# Shaping a nanobody against a GNAT acetyltransferase

The target, a GNAT family N-acetyltransferase from Arsenicicoccus (possibly one domain of it): MTDVQVTNNPEQHRYEARIDGELAGFAEYQLTDDLAEFTHTEVDPAFEGKGVGSALARYGLDDVREQGTRKVKPTCPFIKGWIERHREYEPLVYGG

The starting nanobody: EVQLVESGGGLVQAGGSLRLSCVASGIIDSDSIMAWYRQPPGNERDWVATIYRDRTKYADSVKGRFTVSRDNAKNTLYLQMNSLEPEDTATYYCWDGRRNIWGQGTLVTVSS

Predicted complex (target, then binder):
């Protein structure tokens, strides 16, 4: 079982996924006072098929929900598609 | 719109070397994950090598024989292929993770 560790890197404006200490992918965001816009997601092909993108989406969306101050604007196609498949996150979406 | 163009493929004898280039028509983001893939005849596209900033990773089948590098000033990604084997025969593709775009491919044929 692959253990994907996700953290927030506010200095780089992104969530970062690591496997065994190696950066496997990231989800970039831009913040305003009331919006968290998820703009871009990349997964290193060396880590394809290990749930990296899903871990980034889940952790990032949960983090925004736990903070409680922002709605999500998913302009990134990956995160947008993730939310469409995980309807429990729809109340978090701006305009949704 | 940025396009990627691979070149440097051709016919080479086993044990030989080739250097592939992937030239972007625009500026490549220095924080982009970039990669080489290959598609052997009649098979699926396989990952070969990744470069992210100064870090590289390689598929086990090419480790020690292939080297990925890039020249940001020229918007070019390279793949140096040494000690080529017939199983390295494939169309080689370059990939830019920032834009999720592919080049058209360059064919490498390794004869025994």
């Amino acid at each position: 079982m692959t253990d994907v560790q996700v953290t927030n890197n506010p200095e780089q404006h992104r969530y970062e996924a690591r496997i065994d200490g190696e950066l496997a992918g990231f989800a970039e965001y831009q913040l305003t006072d009331d919006l968290a816009e998820f703009t871009h997601t990349e997964v290193d092909p060396a880590f394809e098929g290990k749930g990296v993108g899903s871990a980034l989406a889940r952790y990032g969306l949960d983090d925004v929900r736990e903070q409680g101050t922002r709605k999500v604007k998913p302009t990134c196609p990956f995160i947008k598609g993730w939310i469409e498949r995980h309807r429990e996150y729809e109340p978090l979406v701006y305009g949704g | 719109e940025v396009q990627l163009v691979e070149s440097g493929g051709g016919l080479v004898q086993a044990g030989g070397s080739l250097r592939l280039s992937c030239v972007a028509s625009g500026i490549i983001d220095s924080d982009s994950i970039m990669a080489w893939y290959r598609q052997p005849p009649g098979n699926e596209r396989d990952w070969v090598a990744t470069i992210y900033r100064d870090r590289t990773k390689y598929a086990d089948s090419v480790k020690g024989r292939f080297t990925v590098s890039r020249d940001n000033a020229k918007n070019t990604l390279y793949l140096q292929m040494n000690s080529l084997e017939p199983e390295d025969t494939a169309t080689y593709y370059c990939w830019d993770g920032r834009r999720n775009i592919w080049g058209q491919g360059t064919l490498v044929t390794v004869s025994s």

The site spans the target's strand residues Arg14, Glu22, Leu23, Phe26, Glu28, His40, Glu42 and Val43, and its loop residues Gln12, Asp44, Pro45, Ala46 and Phe47. Numbering runs sequentially along each chain, without an antibody scheme.

All structures and binding effects here are computed, not measured. Each variant is built on the baseline, the best design so far, and its changes are kept only if it replaces that baseline.

## The CDRs and the acidic side chains

Can K57H + G97A out-bind the starting design in the prediction? In CDR2, Lys57 forms a salt bridge with the target's Glu22 and rests against Ala46 and Phe47, while Gly97 in CDR3 grazes His40 and Glu42. Yes, it is predicted to, and it becomes the baseline. His57 keeps the packing and hydrogen-bonds to both Glu22 and Asp44, and Ala97 settles against Glu42. Either change could be responsible.

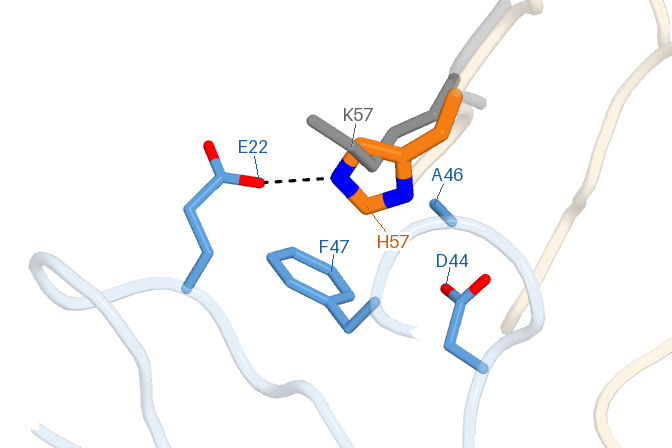
K57H beside the target's Glu22, Asp44, Ala46 and Phe47, with the old side chain gray, the new one orange and target residues blue. Only one of the repeated predictions is pictured each time, with dashes for its possible hydrogen bonds; some don't hold up in repeat predictions, and the text doesn't count them.

Is T50V + R98E worth making? Thr50 in CDR2 hydrogen-bonds to the target's Asp44, and Arg98 in CDR3 forms salt bridges with Glu28 and Glu42 while lying against His40. Probably not: predicted binding falls sharply, and no reliable pose emerges. Valine lacks the hydroxyl, and glutamate would likely repel the target's acids.

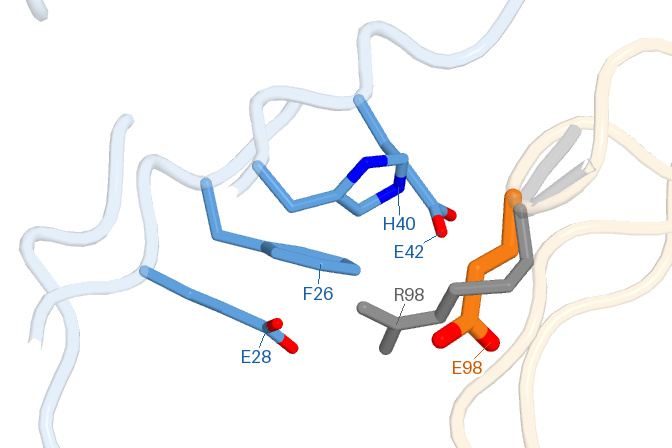
R98E overlaid on the earlier pose, near the target's Glu28, His40 and Glu42.

Is the nanobody predicted to bind better with I33M + N100Q? Ile33 in CDR1 touches the target's Glu42 and Asp44, with a backbone hydrogen bond to Glu42; Asn100 in CDR3 has no lasting contact. No, the prediction is about the same. Met33 touches only Asp44, Gln100 stays free, and the binder's Arg98 leaves His40, so the lost contacts may be dispensable.

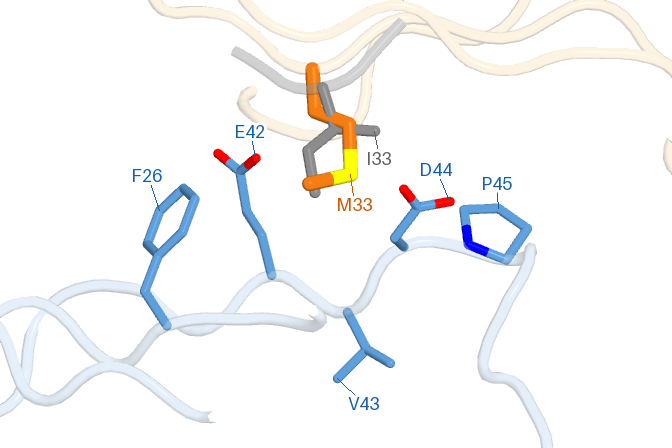
I33M near the target's Phe26, Glu42, Asp44 and Pro45.

Can R53H + R98G beat the baseline? Arg53 in CDR2 sits near the target's like-charged Arg14, and Arg98 pairs with Glu28 and Glu42. No, it is predicted to fall far short. His53 makes no stable contact, and Gly98 only brushes His40 and Glu42. Losing the salt bridges probably outweighs any relief from repulsion.

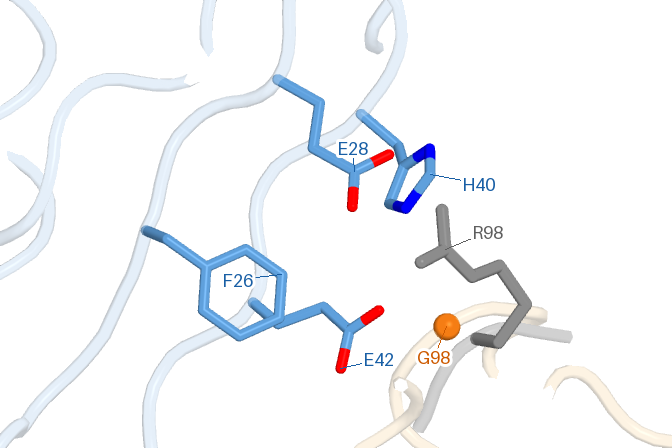
R98G facing the target's Glu28, His40 and Glu42.

Is Y52Q + W95M worth a try? Tyr52 in CDR2 hydrogen-bonds to the target's Arg14 and covers Leu23 and Phe26, while Trp95 in CDR3 lies against Pro45. Probably not; a large loss of binding is predicted, with no trustworthy pose. Both changes swap a broad ring for a flexible chain, which may cover these nonpolar surfaces poorly.

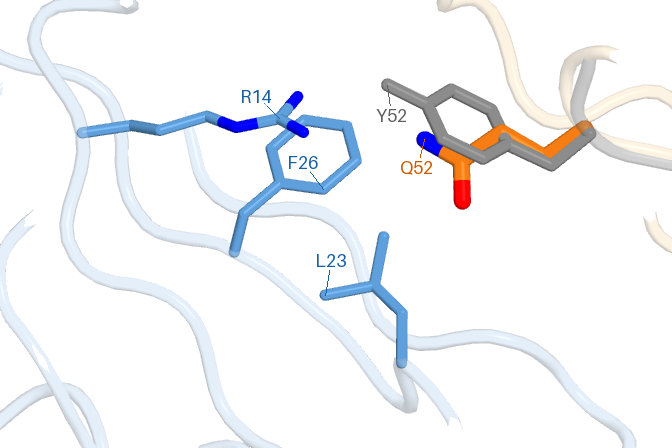
Y52Q placed on the earlier pose, beside the target's Arg14, Leu23 and Phe26.

Does H57P + R98S improve modelled binding? His57 hydrogen-bonds to the target's Glu22 and Asp44, and Arg98 pairs with Glu28 and Glu42. No, predicted binding is much worse, and the pose is uncertain. Proline cannot donate those bonds and may distort the backbone, while serine is short and uncharged.

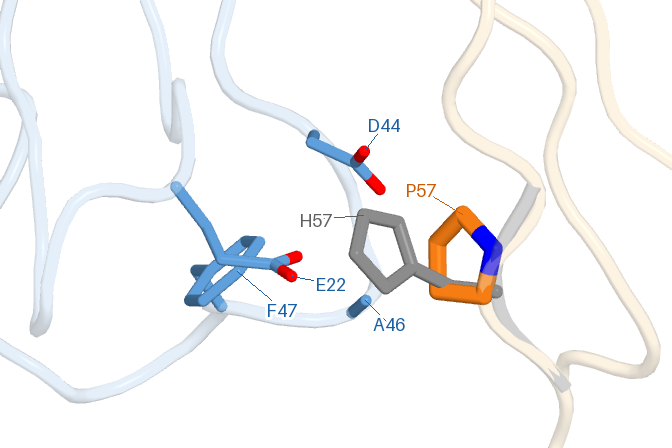
H57P on the earlier pose, with the target's Glu22, Asp44, Ala46 and Phe47.

## CDR3 and its neighbors

Can A97S + N100Q outdo the baseline? Ala97 rests against the target's Glu42, and Asn100 has no steady partner. Yes, the model favors it, making it the new baseline. Ser97 keeps the packing and adds a hydrogen bond to Glu42, while Gln100 remains free. The hydroxyl is the likelier cause, though it is never tested alone.

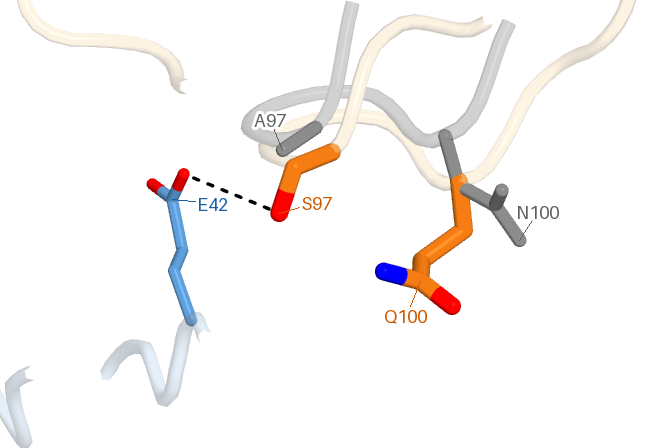
A97S + N100Q, shown with the target's Glu42.

Is R55K + R98K worth it? Arg55 in CDR2 skims the target's Glu22 and Leu23, while Arg98 bridges Glu28 and Glu42 and touches His40. Not for binding; no real change is expected. Lys55 makes no lasting contact, and Lys98 retains only the His40 packing. Positive charge near the target's acids may suffice without defined salt bridges.

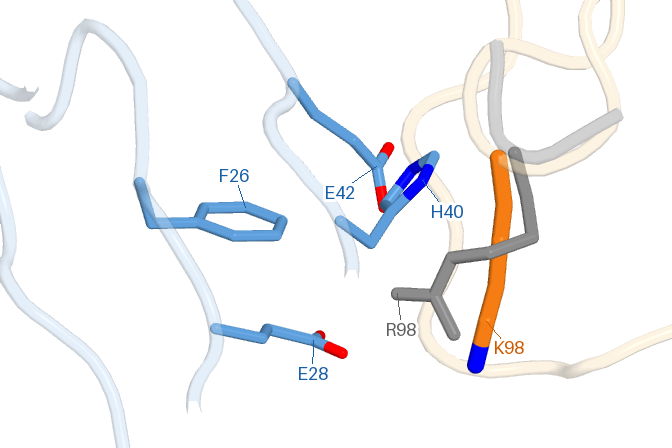
R98K among the target's Glu28, His40 and Glu42.

## CDR2 and the surface beneath it

Is computed binding better with Y52D + R53K? Tyr52 contacts the target's Arg14, Leu23 and Phe26, and Arg53 lies near Arg14. No, it is predicted to be far worse. Asp52 hardly reaches Leu23, and Lys53 still brings positive charge near Arg14. A short, charged aspartate seems a poor cover for a hydrophobic patch.

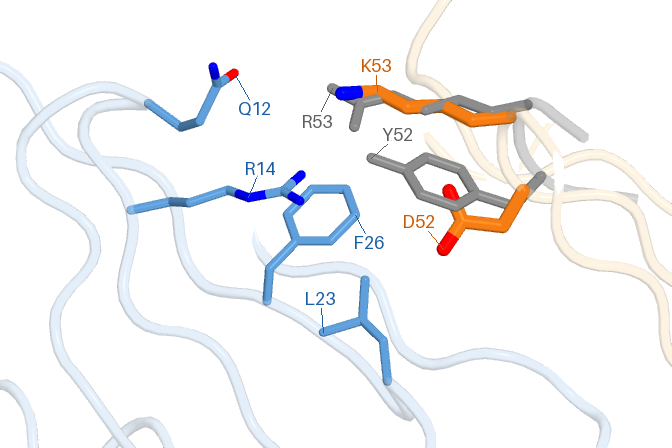
Y52D + R53K near the target's Arg14, Leu23 and Phe26.

Is T50K + R98N expected to out-bind the baseline? Thr50 hydrogen-bonds to the target's Asp44, and Arg98 pairs with Glu28 and Glu42. No, it trails badly in the prediction and finds no dependable pose. Lysine complements aspartate in charge but may be too long here, and asparagine gives up the charge at 98.

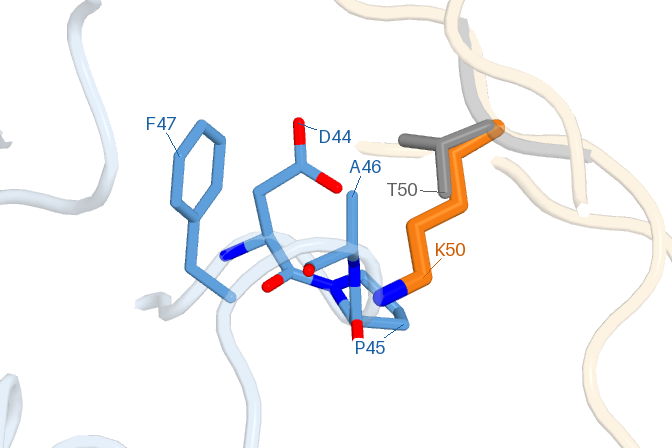
T50K overlaid on the earlier pose, by the target's Asp44, Pro45, Ala46 and Phe47.

Would T50Y + H57L pay off? Thr50 and His57 both hydrogen-bond to the target's Asp44, and His57 also bonds to Glu22. Probably not; binding is predicted to drop steeply, with no convincing pose. Tyrosine may crowd the site, and leucine has nothing polar to offer either acid.

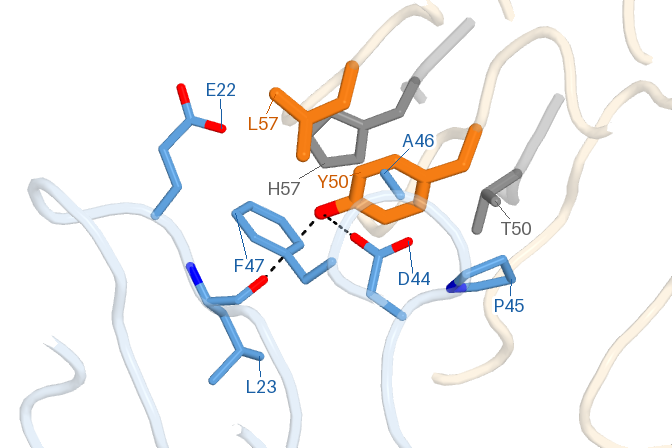
T50Y + H57L around the target's Glu22, Asp44, Ala46 and Phe47.

Is the nanobody expected to bind better with Y52F + R53N? Tyr52 bonds to the target's Arg14 and covers Leu23 and Phe26, while Arg53 sits close to Arg14. No, computed binding is worse. Phe52 preserves the packing but loses the hydrogen bond, and Asn53 has no stable partner. The hydroxyl may matter, though the change at 53 could contribute.

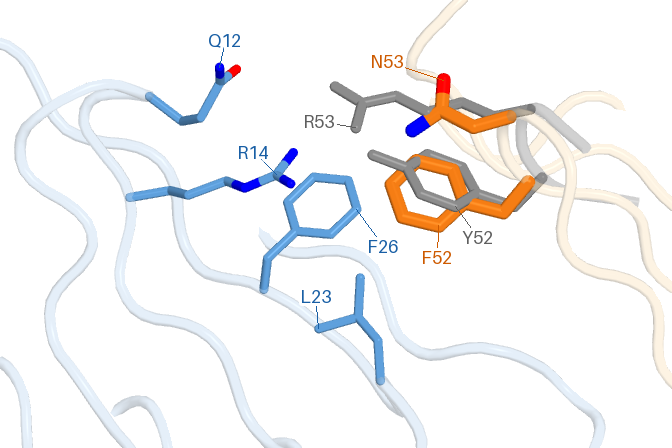
Y52F + R53N beside the target's Gln12, Arg14, Leu23 and Phe26.

Can T50D + Y52H overtake the baseline? Thr50 bonds to the target's Asp44, and Tyr52 spans Arg14, Leu23 and Phe26. No, it is predicted to fall well short, and its pose is unresolved. Asp50 would put acid against acid, and histidine's smaller, polar ring may fit the hydrophobic patch poorly.

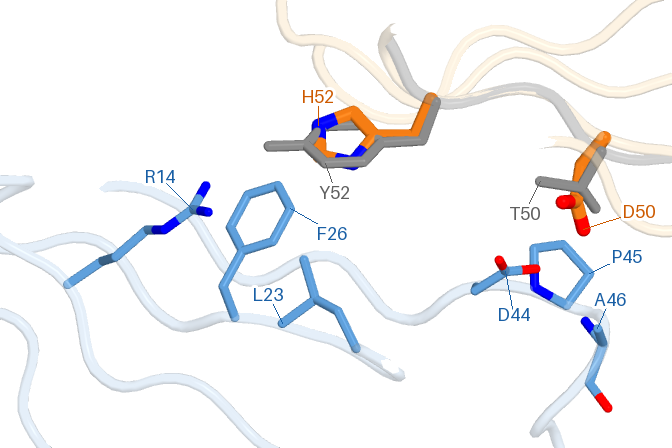
T50D + Y52H on the earlier pose, with the target's Arg14, Leu23, Phe26 and Asp44.

## CDR1 and the surrounding contacts

Is I33Y + T50M worth making? Ile33 touches the target's Phe26, Glu42 and Asp44, and Thr50 hydrogen-bonds to that same aspartate. Probably not; the predicted loss is large, and no reliable pose appears. Two bigger side chains may crowd Asp44, and methionine cannot replace the hydroxyl.

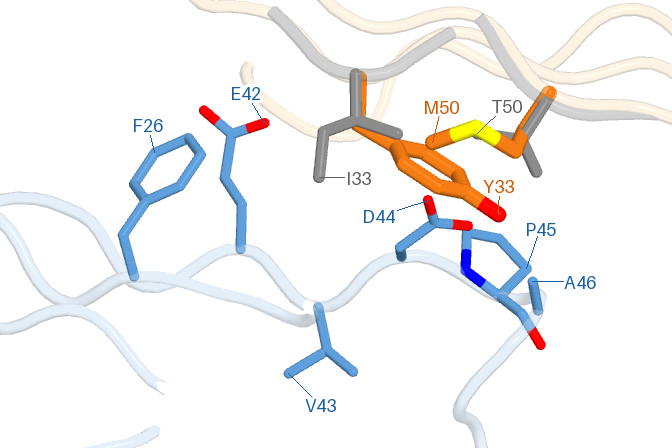
I33Y + T50M laid onto the earlier pose, near the target's Phe26, Glu42 and Asp44.

Does D31T + Y52M strengthen modelled binding? Asp31 in CDR1 grazes the target's Phe26, while Tyr52 covers Leu23 and Phe26 and bonds to Arg14. No, predicted binding is weaker. Thr31 brushes Phe26 and Glu28, the binder's Ser32 gains a hydrogen bond to Glu42, and its Ile33 reaches Val43. Met52 keeps the packing but loses the Arg14 bond, which again may explain the decline.

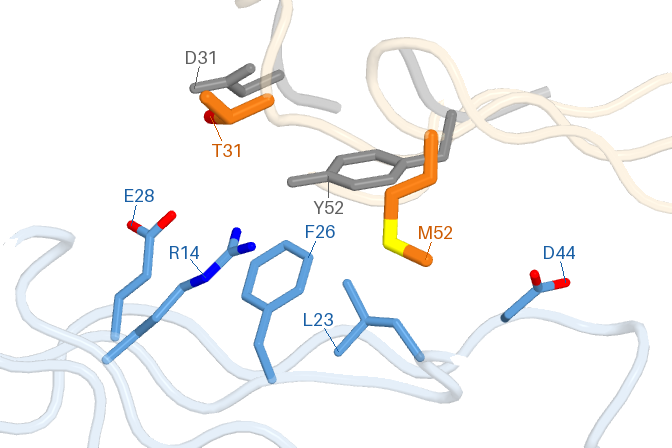
D31T + Y52M near the target's Arg14, Leu23, Phe26 and Glu28.

Can I33L + R55A beat the baseline? Ile33 meets the target's Phe26, Glu42 and Asp44, and Arg55 skims Glu22 and Leu23. No, the prediction is a tie. Leu33 touches only Asp44, Ala55 has no steady contact, and the binder's Ser97 stops packing against Glu42. Both changed positions appear to have some latitude.

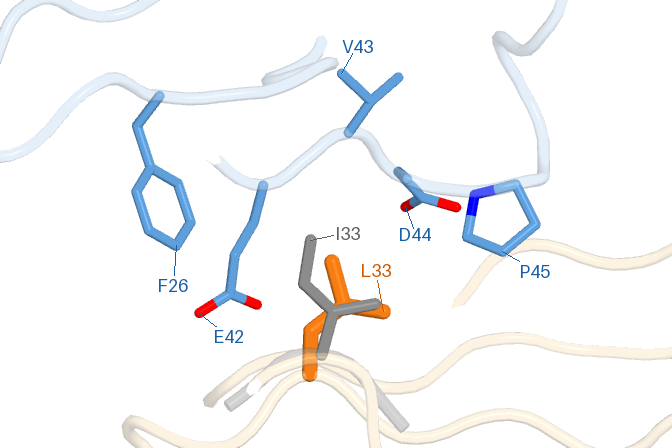
I33L beside the target's Phe26, Glu42 and Asp44.

Is R55F + R98L worth a try? Arg55 lightly touches the target's Glu22 and Leu23, and Arg98 pairs with Glu28 and Glu42. Probably not; binding is expected to fall sharply, and the pose is uncertain. Leucine leaves those acids without a positive partner, the likelier problem, though a bulky ring at 55 may add to it.

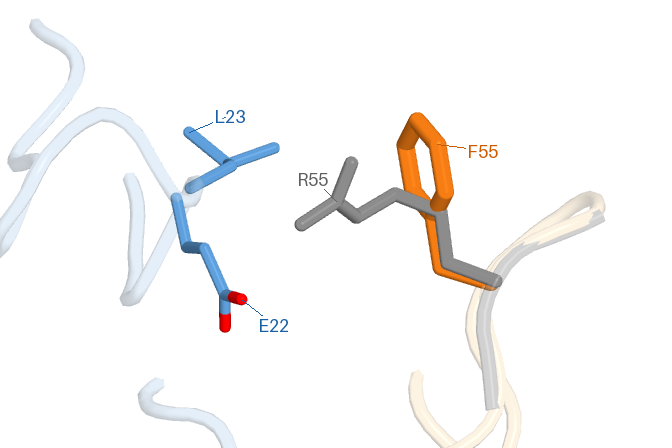
R55F on the earlier pose, next to the target's Glu22 and Leu23.

Is the nanobody predicted to bind better with I33M + R55K? Ile33 contacts the target's Phe26, Glu42 and Asp44, including the backbone bond to Glu42, while Arg55 grazes Glu22 and Leu23. Yes, predicted binding is better, and both changes are kept. Met33 now rests against Val43 and Asp44, Lys55 has no lasting partner, and the binder's Ser97 loses its packing on Glu42. The contacts do not clearly explain the gain, and each change has appeared in a tied variant.

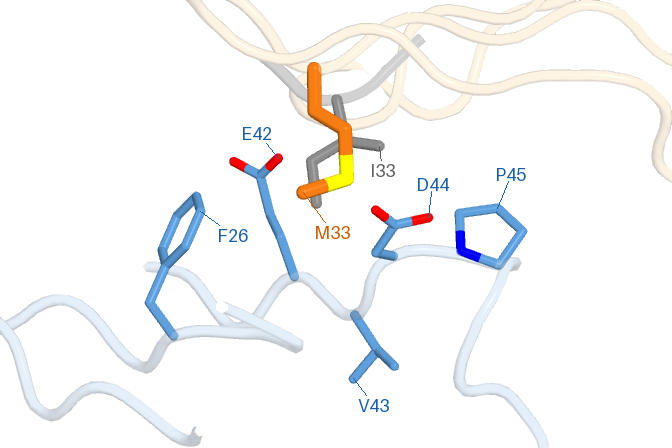
I33M among the target's Phe26, Glu42, Val43 and Asp44.

## What this target wants

The best design carries I33M + R55K + K57H + A97S + N100Q, with position 97 having started as glycine. It has a confidently modelled interface and is predicted to bind far better than the start.

Its sequence: EVQLVESGGGLVQAGGSLRLSCVASGIIDSDSMMAWYRQPPGNERDWVATIYRDKTHYADSVKGRFTVSRDNAKNTLYLQMNSLEPEDTATYYCWDSRRQIWGQGTLVTVSS

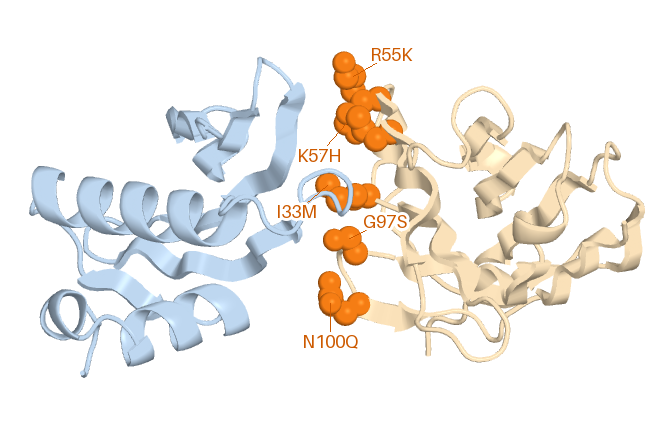
The final complex, with the target pale blue, the binder pale orange and side chains that differ from the start as orange spheres.

The predictions favor hydrogen-bond donors and positive charge facing the target's acids. On the binder, that means a compact Thr50 for Asp44, His57 for Glu22 and Asp44, a small Ser97 for Glu42, and arginine, or possibly lysine, at 98 for Glu28 and Glu42.

They also favor aromatic cover for the nonpolar surfaces. The binder's Tyr52 lies over the target's Leu23 and Phe26 while bonding to Arg14, and its Tyr37, Trp47 and Trp95 surround the target's Pro45. A nonaromatic hydrophobic side chain suits binder position 33, with methionine in the best design, while 55 and 100 need no steady contact.

The changes to avoid are replacing the binder's Thr50 or Tyr52, putting proline or leucine at 57, and removing the positive charge at 98. Every variant with one of these is predicted to bind worse, although the changes always come in pairs, so each position's share remains an inference.